The target is a bacterial protein containing a DUF3990 domain. Its site combines a mostly basic region, a small hydrophobic patch beside it, and an acidic helix bearing a phenylalanine.

Target sequence: MTLYHGSNMAIDKIELACCKPHKDFGQGFYLTDIYEQAANMARRRVSIVGKGRAIVTSFGIEEQVLNDGTLNVLKFDKPTAAWAEFILLNRDIRQPDIHHSYDVVIGPVADDGVAFQLDRYLEGIITMNELVRQLTYRKLNKQYYFGTERSIACLQHFGVVQTP

Starting minibinder, 78 residues: MISLQELYRRFRRYRNAASERARELFERAKRELIEGAEERGLTHLARYIRSLTKESTDLDGLRPFFEDLVYDYEEEQR

Computed backbone of the complex, before any changes:
């Protein structure tokens, strides 16, 4: 399968130590399986940063590697309580060394609307049950997290495309 | 001085709230976020936020890019 990364620069080499901490699934490299989502992310990053060009980097991975036990893979089909708890744990900046053992995590993206509901939950305004109910009606993009060198080794660099 | 993350969180809160009172609070939070970005030299971010409205559907997915930018800024201050 082909996975995509959108940025204001091309990705030549994946350096996990340079990835930002406290993201939805932890510190790691994040990809999408939809080209247009990566292209939109690339264009938005250029607009916000004001540097570089909108570039999509493509990677290949054999799907069987994600399903045959070669990698330790966690999958969330939808924004469940387990997904919400996982994201809240990984994003908690009071936890300096949160390292789950998954090589790959696949699941919904926490967009601005989801983050708003997560904030309300953390503030005690809504319960976990109310949070999950609010998230059930949202159509969320899928993200693929690669958090270990052995997971990165399964990715083949296919090239870059500059988008308009 | 209020952090960029807190300014963005307030902006997000009132952008996503549905009440008419939230419209007034959104414009205040937007102005404060723009000013916070400008004070830190983040002129492209300030210009981008200035172009947004409460009704803009393109705000979904802004969070990851804003968080990356704030993280980079804070690392440069260390």
């Amino acid at each position: 399968m082909t996975l995509y990364h959108g940025s204001n620069m091309a990705i030549d080499k994946i350096e996990l130590a340079c990835c930002k901490p406290h993201k939805d699934f932890g510190q790691g490299f994040y990809l999408t399986d939809i080209y247009e989502q990566a292209a939109n992310m690339a264009r938005r990053r250029v607009s916000i940063v004001g540097k570089g060009r909108a570039i999509v980097t493509s990677f290949g991975i054999e799907e069987q590697v994600l399903n045959d036990g070669t990698l330790n893979v966690l999958k969330f089909d939808k924004p469940t309580a387990a997904w919400a708890e996982f994201i809240l744990l990984n994003r908690d900046i009071r936890q300096p060394d949160i390292h789950h053992s998954y090589d790959v995590v696949i699941g919904p993206v926490a967009d601005d609307g989801v983050a708003f509901q997560l904030d309300r939950y953390l503030e005690g305004i809504i319960t976990m049950n109310e949070l999950v109910r609010q998230l059930t009606y949202r159509k969320l993009n899928k993200q693929y997290y690669f958090g270990t060198e052995r997971s990165i080794a399964c990715l083949q660099h296919f090239g870059v495309v500059q988008t308009p | 001085m209020i952090s960029l993350q807190e300014l963005y969180r307030r902006f997000r809160r009132y952008r996503n709230a549905a009440s008419e009172r939230a419209r007034e609070l959104f414009e205040r939070a937007k102005r404060e976020l723009i000013e916070g970005a400008e004070e830190r030299g983040l002129t492209h971010l300030a210009r981008y936020i200035r172009s947004l409205t409460k009704e803009s559907t393109d705000l979904d997915g802004l969070r990851p890019f804003f968080e990356d930018l704030v993280y980079d800024y804070e690392e440069e201050q260390r």

Binder helix 1 faces the acidic helix, from target D112 to E123. Helices 3 and 4 meet the patch around target I48, and helix 4 also reaches the basic K20, K23, R45 and R91. All structures and binding outcomes here are computed predictions, not measurements. Each design is compared with the parent sequence, the best so far.

## Design 1

R12D, Y48N and Y71W alter three binder contacts: R12 forms a salt bridge with target D119, Y48 rests against target R44, S47 and I48, and Y71 against K20 and P21. Predicted binding is greatly reduced. No reliable pose emerges, so contacts cannot explain the loss, although D12 would plausibly be repelled by the acidic helix.

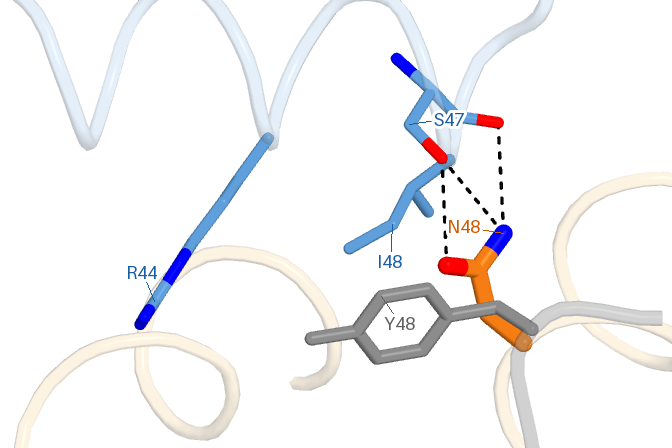
Y48N beside target R44, S47 and I48, with the old side chain gray, the new one orange and target residues blue. Throughout, dashed lines are the polar contacts of just the one model drawn; only those that persist from model to model count as bonds in the text.

## Design 2

L59P replaces a loop leucine that only grazes target D112. The modelled interface improves, and the substitution is kept. P59 lightly touches target R44 and N141, while binder F65 gains contact with target I48. Proline may stiffen the loop in a shape that seats helix 4 better.

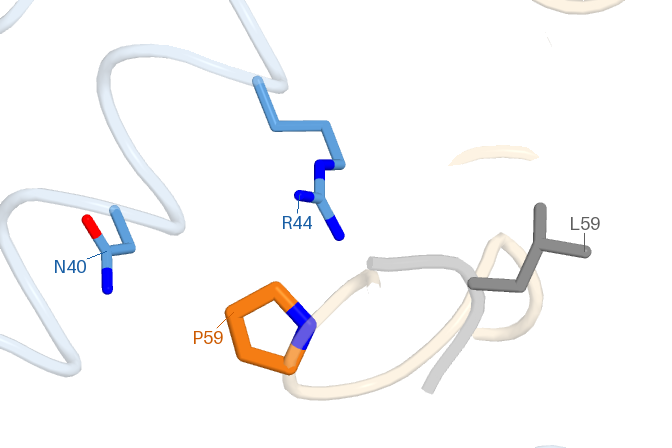
L59P near target N40 and R44, with the old binder overlaid on the new pose.

## Design 3

N16H, I34V, K54R and L69V come together. N16 touches target F116 and L69 touches target I48; the other two make no steady contact. The predicted effect is positive, and all four enter the parent sequence. H16 spans target D112, G113 and F116, and binder R15 pairs with D112, while V69 only brushes I48 and V49. A closer fit of helix 1 may be responsible, but no substitution is isolated.

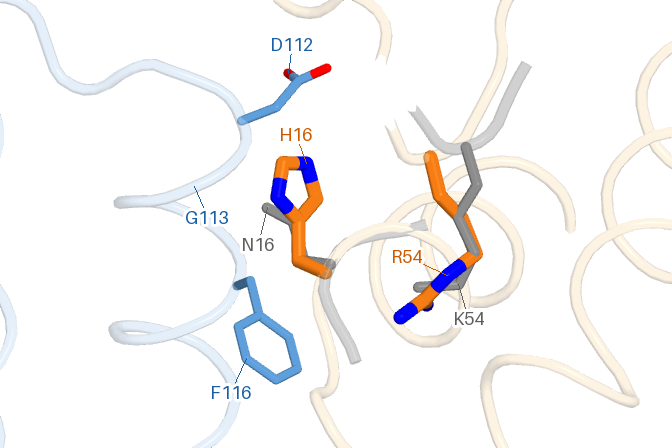
N16H and K54R, shown with target D112, G113 and F116.

## Design 4

Y48R replaces a helix 3 tyrosine lying against target I48. The modelled interface deteriorates. Arginine still reaches I48 but brings positive charge close to target R44, so repulsion is a likely cause.

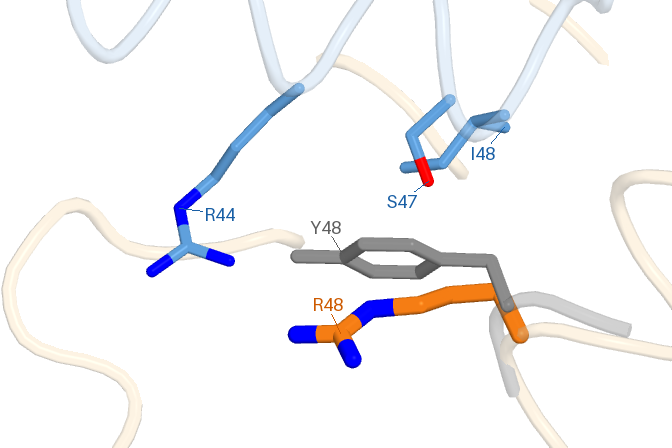
Y48R beside target R44, S47 and I48.

## Design 5

H16Q exchanges the ring contacting target D112, G113 and F116 for an amide. Predicted binding is essentially unchanged, and H16 stays. Glutamine retains the G113 and F116 contacts, while binder R15 loses its salt bridge to target D112, suggesting that neither ring nor bridge is essential.

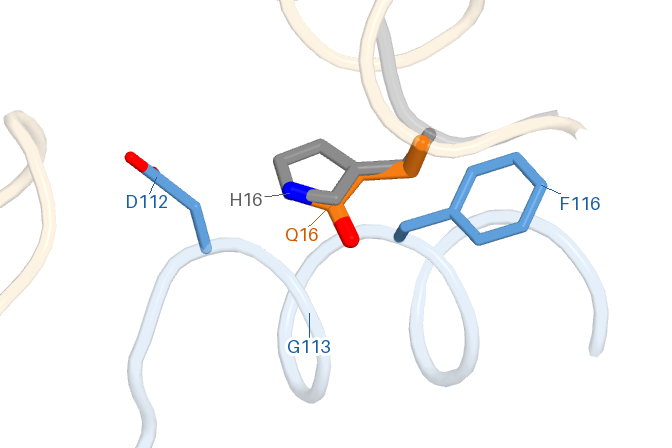
H16Q with target D112, G113 and F116.

## Design 6

This design combines Y8F, R12K, P59V and E67K. Y8 hydrogen-bonds to target D112, R12 and E67 pair with target D119 and R91 respectively, and P59 makes only glancing contacts. The predicted effect is strongly negative. The hydrogen bond and both salt bridges disappear. Any of these losses, or a looser loop without proline, could contribute.

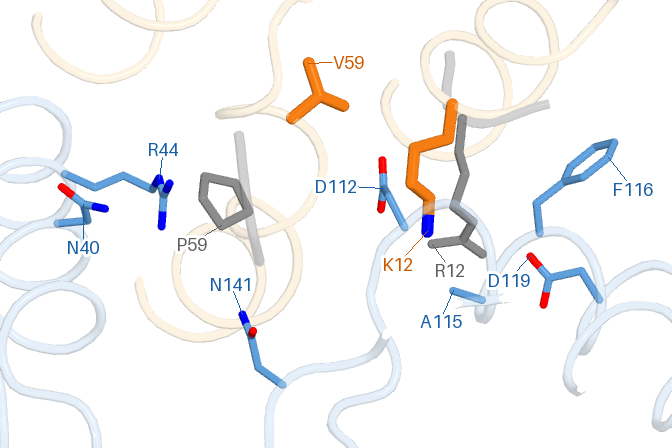
R12K and P59V with target N40, R44, D112, A115, F116, D119 and N141.

## Design 7

L62F enlarges a helix 4 residue whose backbone hydrogen-bonds to target D112. The predicted effect is about neutral, so leucine remains. F62 reaches target I48, but the gain may be offset by lost backbone hydrogen bonds and a lost bridge between binder R9 and target E123.

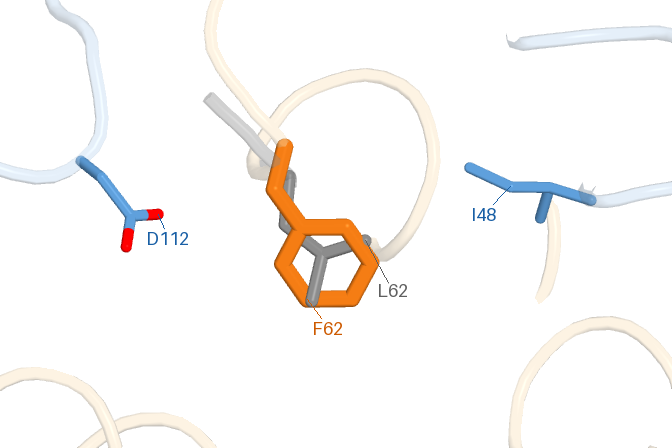
L62F with target I48 and D112.

## Design 8

The substitutions are R9K, R12F, Y48V and D60E. R9 and R12 pair with target E123 and D119, Y48 touches target I48, and D60 contacts target M41 and hydrogen-bonds to N141. Predicted binding is reduced. K9 keeps its bridge and V48 still packs, but F12 cannot pair with D119 and E60 loses the hydrogen bond. Packing alone seems not to replace these polar contacts.

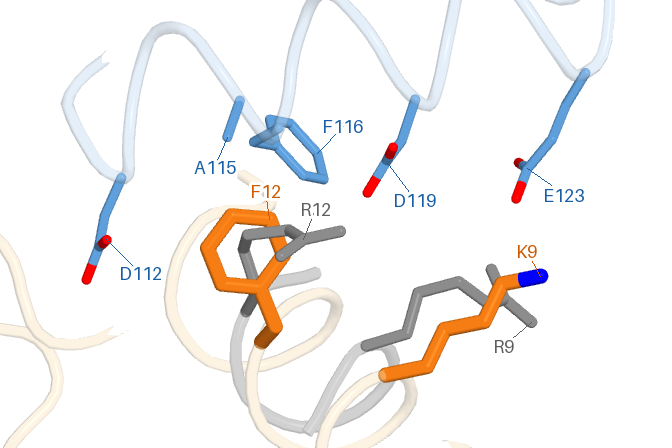
R12F and R9K with target D112, A115, F116, D119 and E123.

## Design 9

G61V adds a branched side chain to a loop residue whose backbone hydrogen-bonds to target R44. The predicted effect is negative. Valine loses that bond and merely skims R44, perhaps because the loop needs a conformation that glycine adopts more easily.

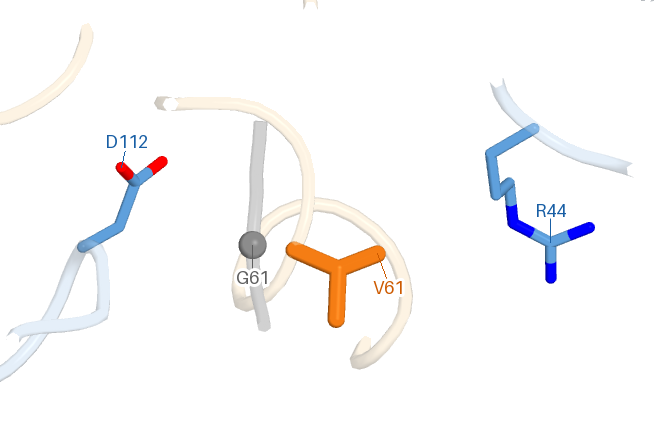
G61V with target R44 and D112.

## Design 10

H16R, Y48F and R63Y are made together. H16 lies against the acidic helix and Y48 against target I48; R63 pairs with target D24 and hydrogen-bonds to the A110 backbone. The modelled interface deteriorates sharply. F48 still packs, and Y63 packs broadly and hydrogen-bonds to target R91, but the D24 bridge is gone. R16 also approaches target R138, so both lost attraction and new repulsion may matter.

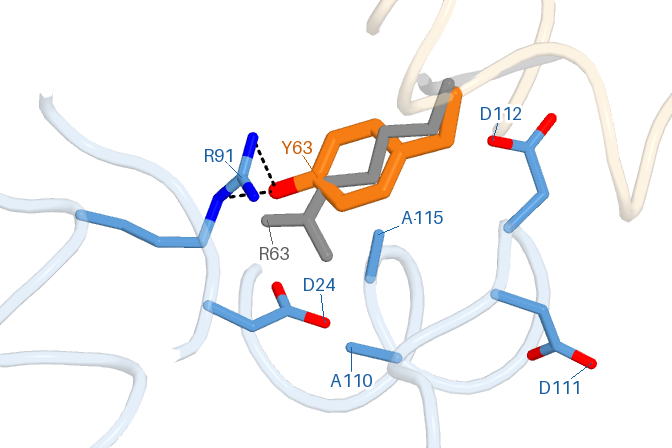
R63Y among target D24, R91, A110, D111, D112 and A115.

## Design 11

R63L, F65Y and Y71W all fall in helix 4. R63 pairs with target D24, F65 covers target M41, R44, R45 and I48, and Y71 meets K20 and P21. Predicted binding is much reduced. Both new rings keep their partners, whereas L63 retains only a backbone hydrogen bond to target D112, making the lost arginine the leading suspect.

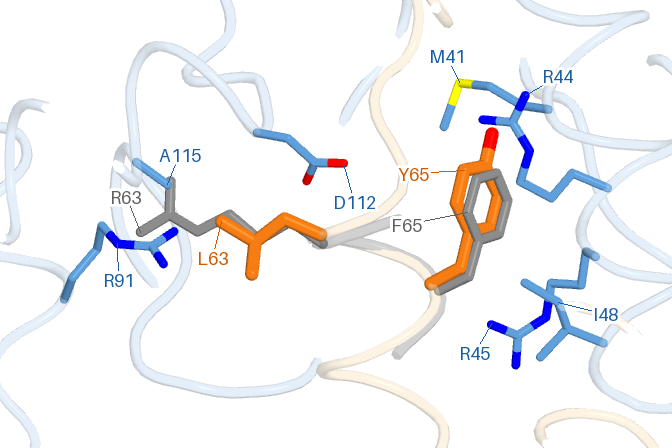
F65Y and R63L with target M41, R44, R45, I48, R91, D112 and A115.

## Design 12

Next come Q5R, A17E and F65A. Q5 has no steady contact, A17 touches target F116, and F65 covers target M41, R44, R45 and I48. Predicted binding is improved, and all three are carried forward. R5 stays free, E17 keeps F116, and A65 touches only I48, while binder R12 gains a bridge to target D112. Removing the ring may let the binder settle differently, though the three effects cannot be separated.

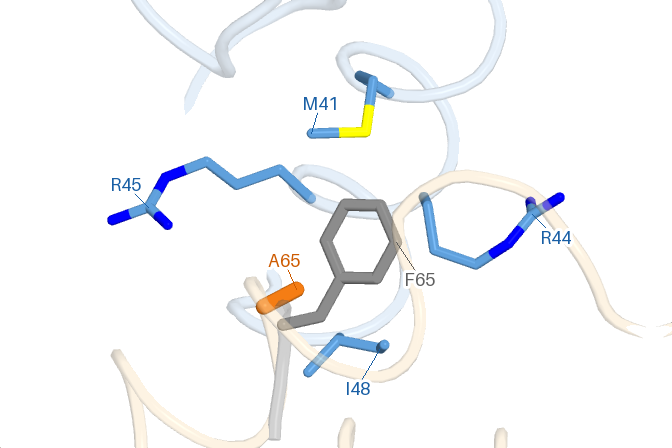
F65A against target M41, R44, R45 and I48.

## Design 13

H16R, H44N, R63Y and E67V span three helices. H16 meets the acidic helix, H44 touches target V49 and G50, R63 pairs with target D24, and E67 with K23 and R91. The predicted effect is large and negative. N44 preserves its contacts, but Y63 and V67 form no salt bridges, and R16 again nears target R138. Poorer charge matching is the likely explanation.

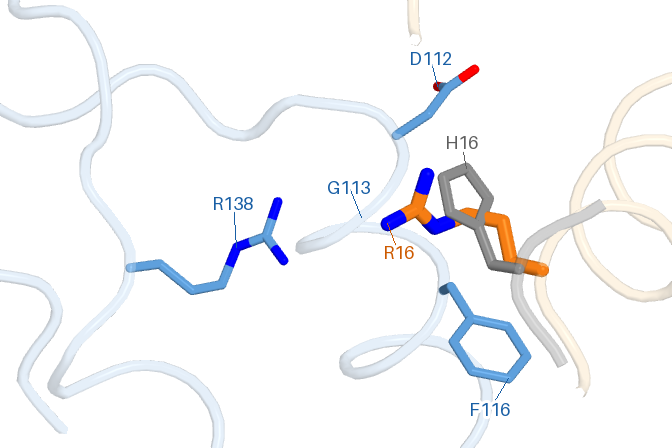
H16R with target D112, G113, F116 and R138.

## Design 14

Here R12K accompanies H16L and V69F. R12 pairs with target D112 and D119 and touches F116, H16 contacts D112, G113 and F116, and V69 meets target I48 and V49. The modelled interface deteriorates severely. K12 loses the D112 bridge and the F116 contact, L16 loses G113, and F69 keeps its partners. Lysine may be unable to span what arginine's broad tip does, although the other substitutions could share the cost.

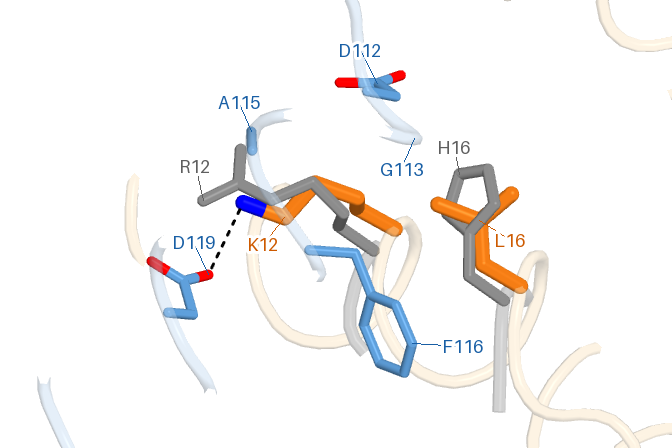
R12K and H16L with target D112, G113, A115, F116 and D119.

## Design 15

H44G, D58R and R63Y are combined. H44 touches target V49 and G50, D58 hydrogen-bonds to the target backbone at D112 and G113 despite nearby negative charge, and R63 pairs with target D24. Predicted binding is reduced. G44 makes only faint contact, R58 finds no steady partner, and Y63 again lacks the D24 bridge. Each loss may contribute.

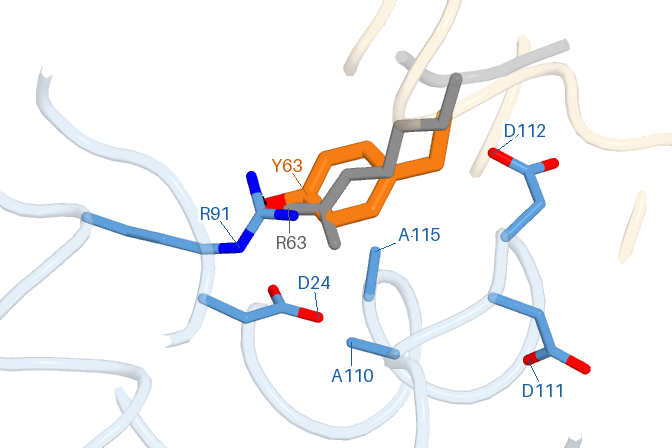
R63Y with target D24, R91, A110, D111, D112 and A115.

## What the target favors

Design 12 is the best overall, with predicted binding greatly improved over the start. It carries Q5R, N16H, A17E, I34V, K54R, L59P, F65A and L69V.

Final sequence: MISLRELYRRFRRYRHEASERARELFERAKRELVEGAEERGLTHLARYIRSLTRESTDPDGLRPAFEDVVYDYEEEQR

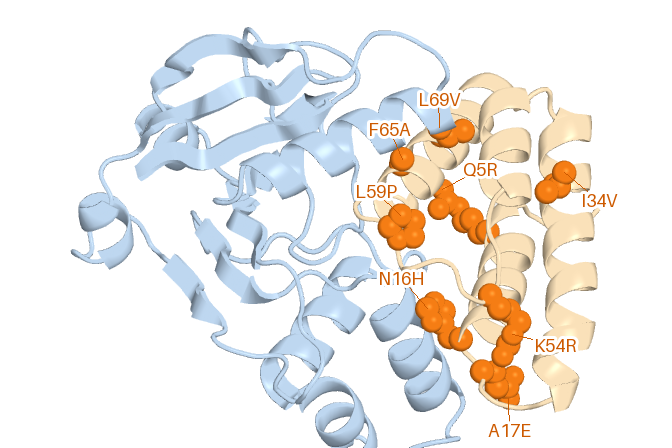
The final complex, with the target pale blue, the binder pale orange and side chains that differ from the start as orange spheres.

The predictions favor arginine at binder positions 12 and 63, the first pairing with target D112 and D119, the second with D24. Every design replacing either fares worse, though always alongside other substitutions. Binder Y8 and R9 add polar contacts to the acidic helix, while acidic E67, D68 and D72 match the target's basic residues.

In the binder loop, proline at 59 and glycine at 61 are each supported by a single substitution. Histidine or glutamine suits position 16, against target F116. Around target I48, the best design uses binder Y48 with small nonpolar residues at 65 and 69, and extra bulk at 62 brings no predicted gain.

The predictions disfavor positive charge at binder position 48, near target R44, and possibly at 16, near target R138. They also argue against valine at 61 and against trading the central salt bridges for packing alone.